# A nanobody against a Rieske domain, mutation by mutation

How do you grip a surface where greasy side chains, exposed strand backbone and charges of both signs lie side by side? Any polar group we cover gives up water and needs a partner in return. That is the problem posed by our site, on a Rieske domain-containing protein from Cytophagales.

Here is the target: MKSFKLFDSKNELLERMGVNERSIVRIGDHRICLVLNAGEFHAFDHLCPHNQHSLFEGTINYKNEVVCPLHSYRFSLKDGSECEQRTKPLRIHALKIENDGVFLQVND

And here is the starting nanobody: QLQLVESGGGLVQAGGSLRLSCTASGSTYQMGWFRQGPGKEREFVAYIRVRSGSTYYADSVKGRFTISRDNAKNTLYLQMNSLKSEDTAVYYCAAETPYEIGYAVWGKGTRVTVSS

Backbone model:
């Protein structure tokens, strides 16, 4: 797991995300969705494992799953597992807000 | 579009010093240094927030490396002191863009070899 500092503070993060509450974090060619939903931050790979459709516009349901907009495949934000285990798991990352900054922990 | 060009790499003896430079073609919110040693994954070295000047370092380089920036020249520096063989790596400059958080733009890297 690699750690990347993104911001000096939570306030900087919130200012950058603005009212949209979702952004793309980019580490070279690796694109990660960062979403604020119901007061919690979620970070996950940009592309759906089923069909490579963008998850950027995907909703997060009451079971804490991101829903792919194309075919409604659902992926757990805890471990990335698809609800019926029909596909590879979605890679889930962690956003850590610390006294000395905001860090993205990338799960390779 | 933003471009980053590193320079200053070379061969240096253990205990020595080297200063890396990275020139950016435009403004950015943050910049950082990363490195990749032989047979290792790319790892974070140091970070600077452009406007505030605040810095952050990986534990492995704290006290030995200093990141700094000349805002007028859009140039990032990494002063590397007390070099060890473990510091041998290709060093990459990376920067955030206005559209994507993190480290979207990367230079091609500059090689640092620390000999004993």

Every structure and binding outcome here is computed, not measured. Numbering runs sequentially along each chain, without an antibody scheme. A script makes each candidate by mutating the best design so far, the incumbent.

## Y47T, S54T and Y99W

According to the structural model, these mutations increase binding. Around CDR2, the threonines give up packing on target K5 and a hydrogen bond to target D8. In CDR3, W99 finds no steady partner. Binder R49 gains a salt bridge to D8, but other contacts disappear, so the gain is hard to explain. We carry all three forward.

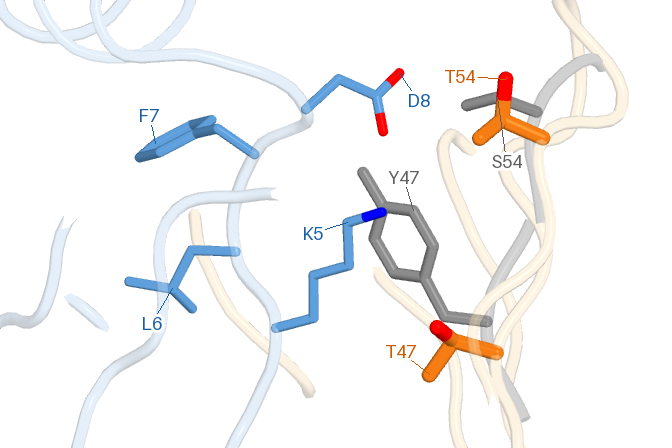
Y47T and S54T, with old side chains gray, new ones orange, and target K5, L6, F7 and D8 blue. Throughout, dashed lines are the polar contacts of just the one model drawn; the description keeps to bonds found in a majority of the models.

## R49S and I101M

With this pair, predicted affinity rises. S49 trades salt bridges with target D8 and E12 for a hydrogen bond to D8, perhaps relieving repulsion from target R16. M101 leaves target L6 and reaches M17 and S23. Meanwhile, binder Q30 and S52 bond to D8, and binder R51 pairs with target E15. This becomes the incumbent.

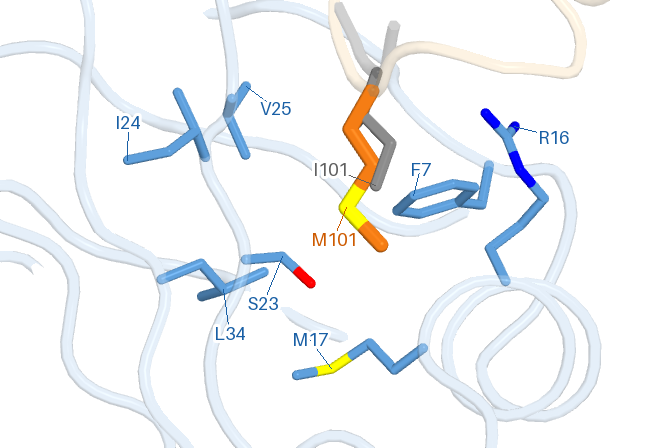
I101M among target F7, R16, M17, S23 and V25.

## S49G, R51K and E100D

Here, modelled binding deteriorates versus the incumbent. G49 loses the hydrogen bond to target D8, and K51, though still positive, loses the salt bridges to target E12 and E15. Binder D100 keeps glutamate's contacts, so I suspect the CDR2 mutations. The incumbent stays.

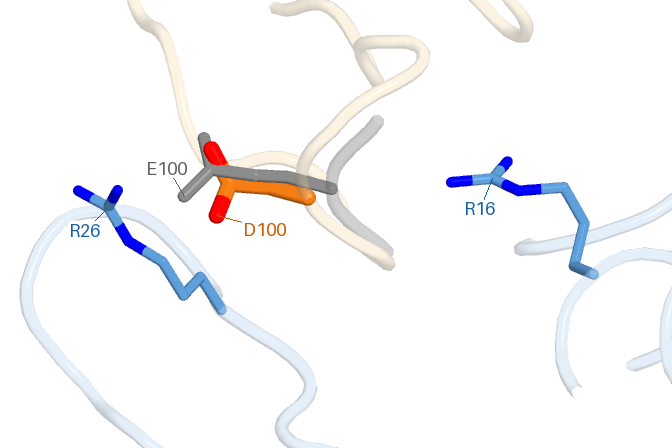
E100D beside target R16 and R26.

## Y56I, W99Q and Y103M

Per the model, binding moves sharply downward, and no reliable complex emerges. We can only read the old contacts. Binder Y56 rests on target F103, while binder Y103 covers target F4, K5, L6 and I27 and hydrogen-bonds to the K5 backbone. Losing those rings probably matters more than losing the peripheral W99. We keep none of these.

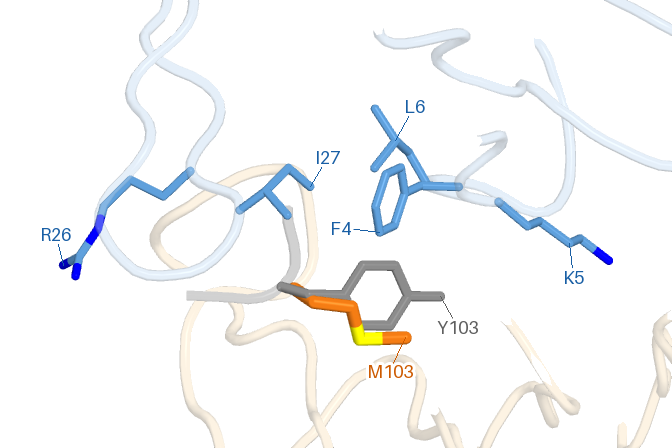
Y103M overlaid on the earlier pose, with target F4, K5, L6 and I27.

## Q30K and M101D

This pair is likely a major setback, with no trustworthy pose. Aspartate would put a charge where methionine nestles against target F7, M17 and V25, and stripping water from a carboxylate is expensive. Q30K also replaces a hydrogen-bond partner of target D8, so the blame may be shared. The incumbent stands.

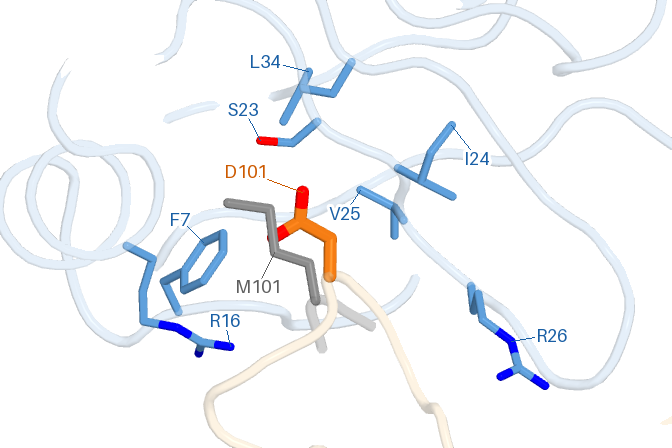
M101D overlaid on the earlier pose, with target F7, R16 and V25.

## Q30Y, T47Y, E96A and M101I

If tested, this candidate should come out ahead of the incumbent. In CDR1, Y30 exchanges a bond to target D8 for packing on L6 and F7, and binder Y29 gains contact with target F7 and E12. The restored Y47 lies against target K5 and bonds to D8. A96 removes a barely engaged charge, and I101 releases target M17 and S23. Better coverage around F7 is a plausible explanation. All four go forward together.

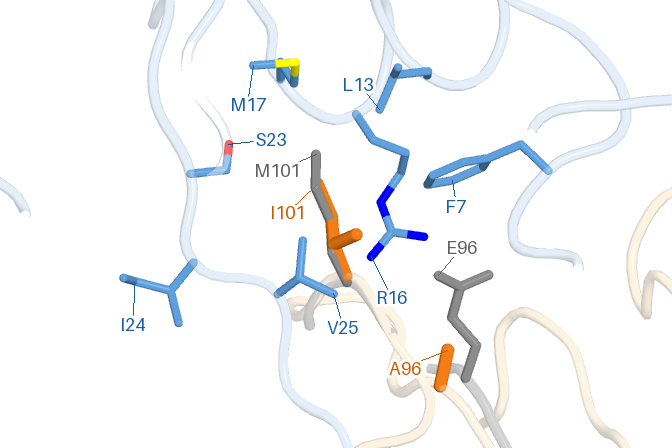
M101I and E96A near target F7, R16, M17 and V25.

## Y30L and A104M

The structural model says these mutations greatly decrease binding, and it cannot place the nanobody with confidence. Leucine may cover target L6 and F7 less well than a flat ring, or methionine may crowd target R26, where alanine fits. We discard both.

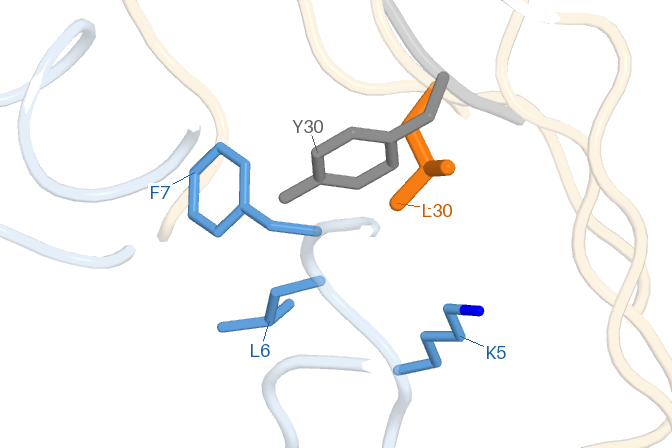
Y30L overlaid on the earlier pose, with target K5, L6 and F7.

## P98I, W99L and I101F

With these three, computed affinity falls. Notice that F101 touches more of the target, adding M17, S23 and L34. I98 keeps its backbone bond to target R16, and L99 has no lasting contact. But binder Y30 loses target F7, and binder T97 loses its bond to R16. The reshaped loop may unsettle its neighbours. We keep the incumbent.

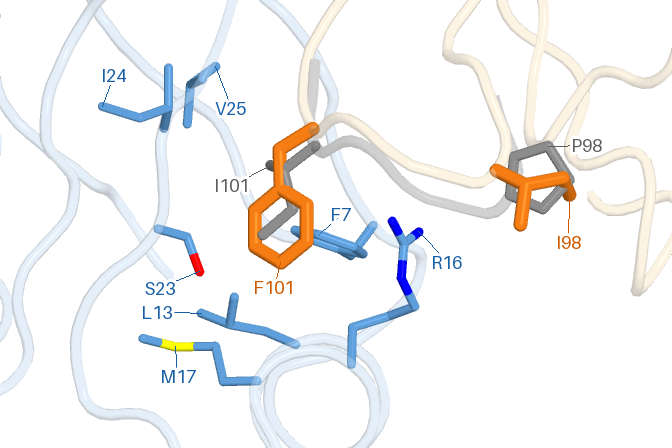
I101F and P98I with target F7, R16, M17 and S23.

## Y29E, Y30D and Y103H

Predicted binding moves far downward, leaving no dependable pose. In the incumbent, these tyrosines together cover target F4, L6 and F7. Two acids would face hydrophobic surface near target E12, and histidine offers a smaller, more polar ring. Any of them could hurt, and none is kept.

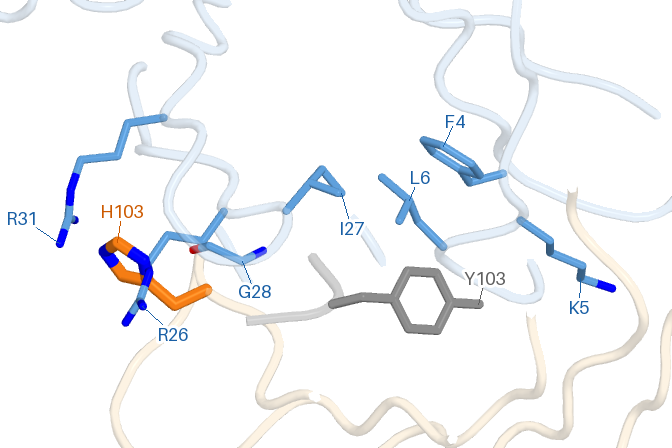
Y103H overlaid on the earlier pose, with target F4, K5, L6 and R26.

## Y47V and E100W

These mutations are likely a large step back. V47 still touches target K5 but cannot hydrogen-bond to D8. W100 lies against target I24 and R26, at the price of the salt bridge to R26. Added packing apparently fails to repay the lost polar contacts, and the incumbent remains.

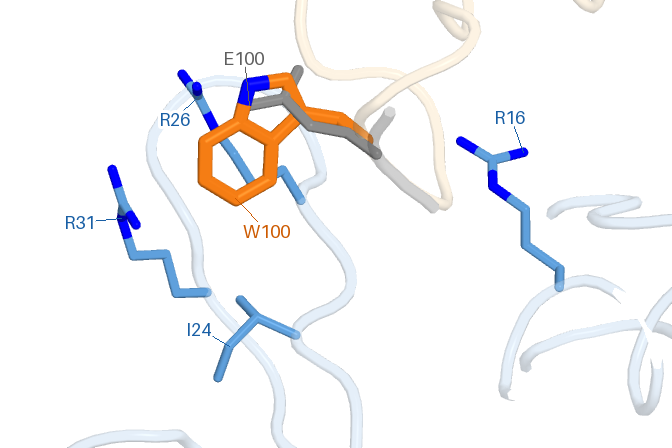
E100W with target R16, I24, R26 and R31.

## Y56S and E100D

In a test, we would expect this candidate to trail the incumbent. S56 keeps target K5 but loses target F103, and the binder's shorter D100 loses the salt bridge to target R26. Aspartate makes that bridge in an earlier candidate, so its reach may depend on its surroundings. Neither goes forward.

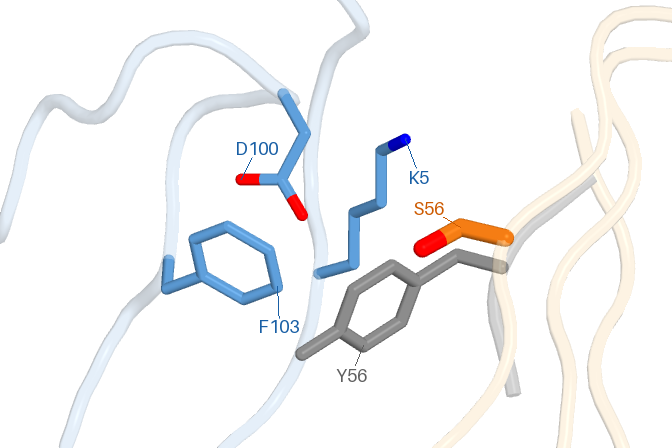
Y56S beside target K5, D100 and F103.

## S52D, T97L, I101V and Y103F

According to the model, this set decreases binding severely, with no convincing complex. D52 would face another acid, target D8. V101 offers target F7 and V25 less bulk, and binder F103 lacks the hydroxyl that probably bonds to the target K5 backbone. L97 might disturb a backbone bond to target R16. We cannot separate these effects, and we drop the set.

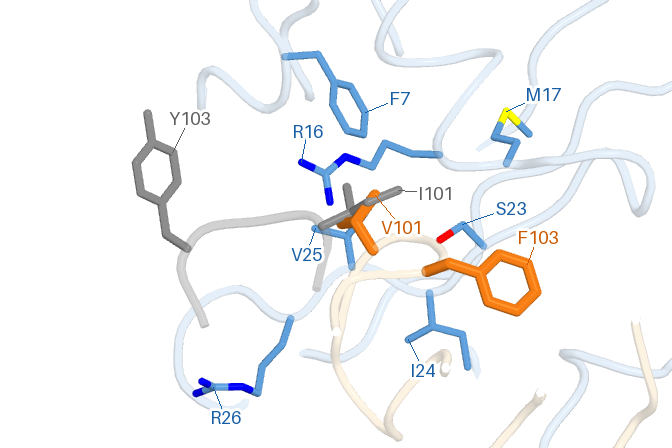
I101V and Y103F with target F7, R16, V25 and R26.

## Y29Q, R51E and A104Y

With these mutations, predicted affinity plunges and the pose becomes uncertain. E51 reverses a charge that pairs with target E12 and E15, presumably turning attraction into repulsion. Q29 takes a ring away from target F7, and Y104 may be too bulky beside target R26. The incumbent holds.

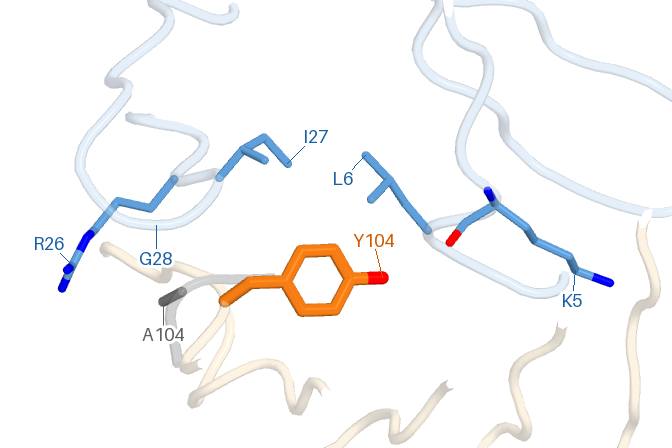
A104Y overlaid on the earlier pose, with target R26, I27 and G28.

## Y29F, Y56E, G102V and Y103G

Per the model, binding drops far below the incumbent's, without a credible pose. F29 lacks the hydroxyl for bonding to target E12, E56 removes a ring from target F103, and G103 would uncover target F4 and L6. V102 may crowd a stretch where the two backbones pair. We keep none.

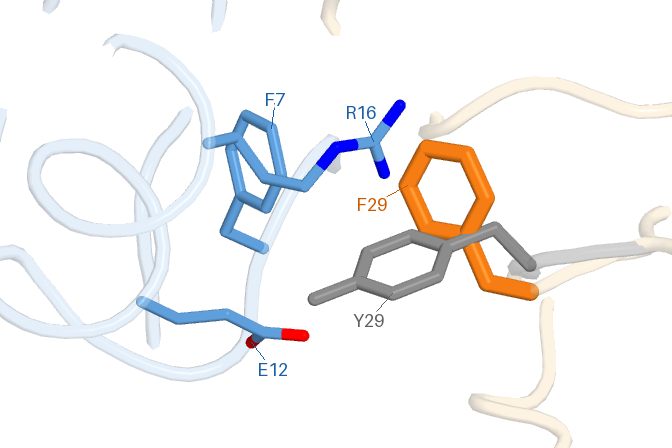
Y29F overlaid on the earlier pose, with target F7, E12 and R16.

## Y30D, T97G, I101F and A104E

This combination is likely a severe setback, and its placement is unresolved. D30 would put a charge against target L6 and F7, while G97 may loosen the loop that must accommodate the larger F101. E104 could in principle pair with target R26, but we have no reliable contacts to check. The incumbent stays.

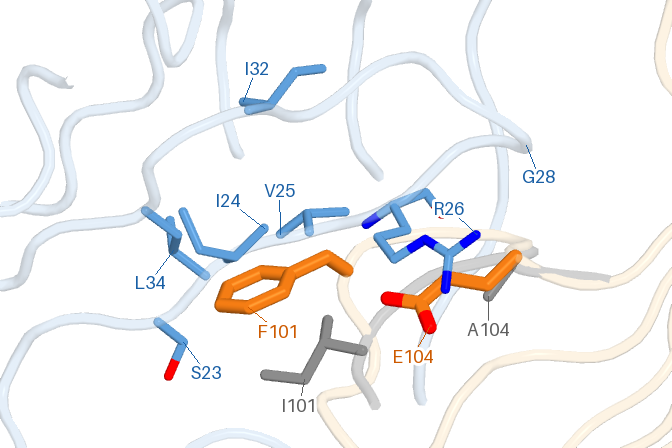
I101F and A104E overlaid on the earlier pose, with target S23, V25, R26 and G28.

## Y29R and Y47F

If tested, this pair should finish behind the incumbent. R29 loses target F7 and E12 and brings positive charge close to target R16. F47 keeps its packing on target K5 but loses the hydrogen bond to D8. Either could contribute, and neither is kept.

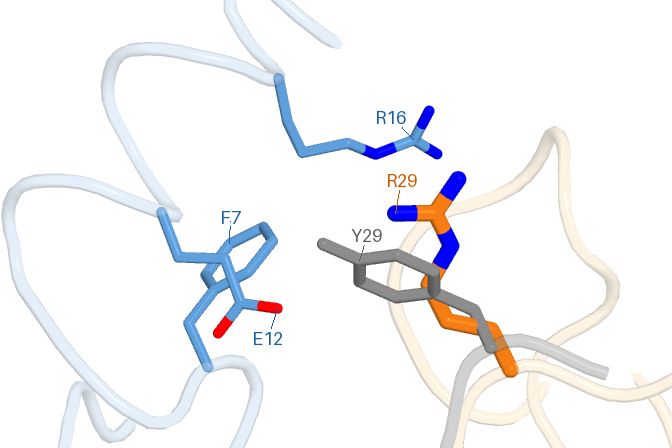
Y29R beside target F7, E12 and R16.

## Q30Y, R49S, S54T, E96A and Y99W

These are the net mutations in our best design, the sixth candidate. It is predicted to bind far better than the start, with a confidently modelled interface.

Its sequence is: QLQLVESGGGLVQAGGSLRLSCTASGSTYYMGWFRQGPGKEREFVAYISVRSGTTYYADSVKGRFTISRDNAKNTLYLQMNSLKSEDTAVYYCAAATPWEIGYAVWGKGTRVTVSS

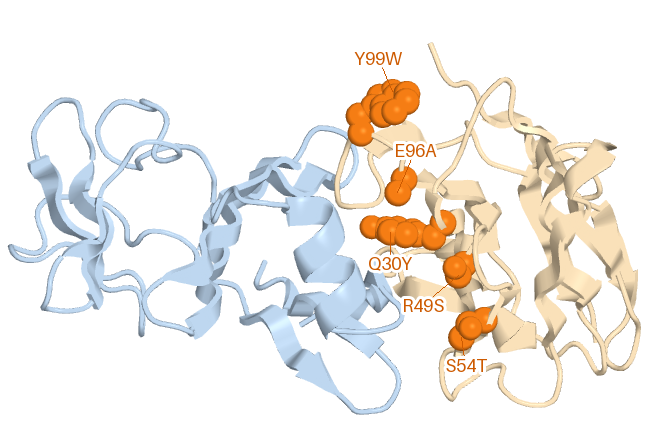
The whole final complex, with the target pale blue, the binder pale orange, and side chains that differ from the start as orange spheres.

So what does this target want? Every candidate combines mutations, so preferences at single positions are inferences. The predictions favor a CDR3 whose backbone bonds to target R16, R26 and G28, with isoleucine or methionine at binder 101 against target F7 and V25. They favor tyrosines at binder 29, 30 and 103 over target F4, L6 and F7, and another at 56 against target K5 and F103.

Around that core, they favor matched polar partners: binder R51 for target E12 and E15, binder E100 for target R26, and neutral hydrogen-bonding groups such as binder S52 for target D8. Binder 47 is less settled, since both threonine and tyrosine appear in predicted improvements.

As for what to avoid on the binder, the predictions argue against acids at 30 or 101, like charges facing the target at 29, 51 or 52, and larger side chains at 102 and 104. They favor keeping the tyrosines and salt bridges over adding bulk simply to touch more of the target.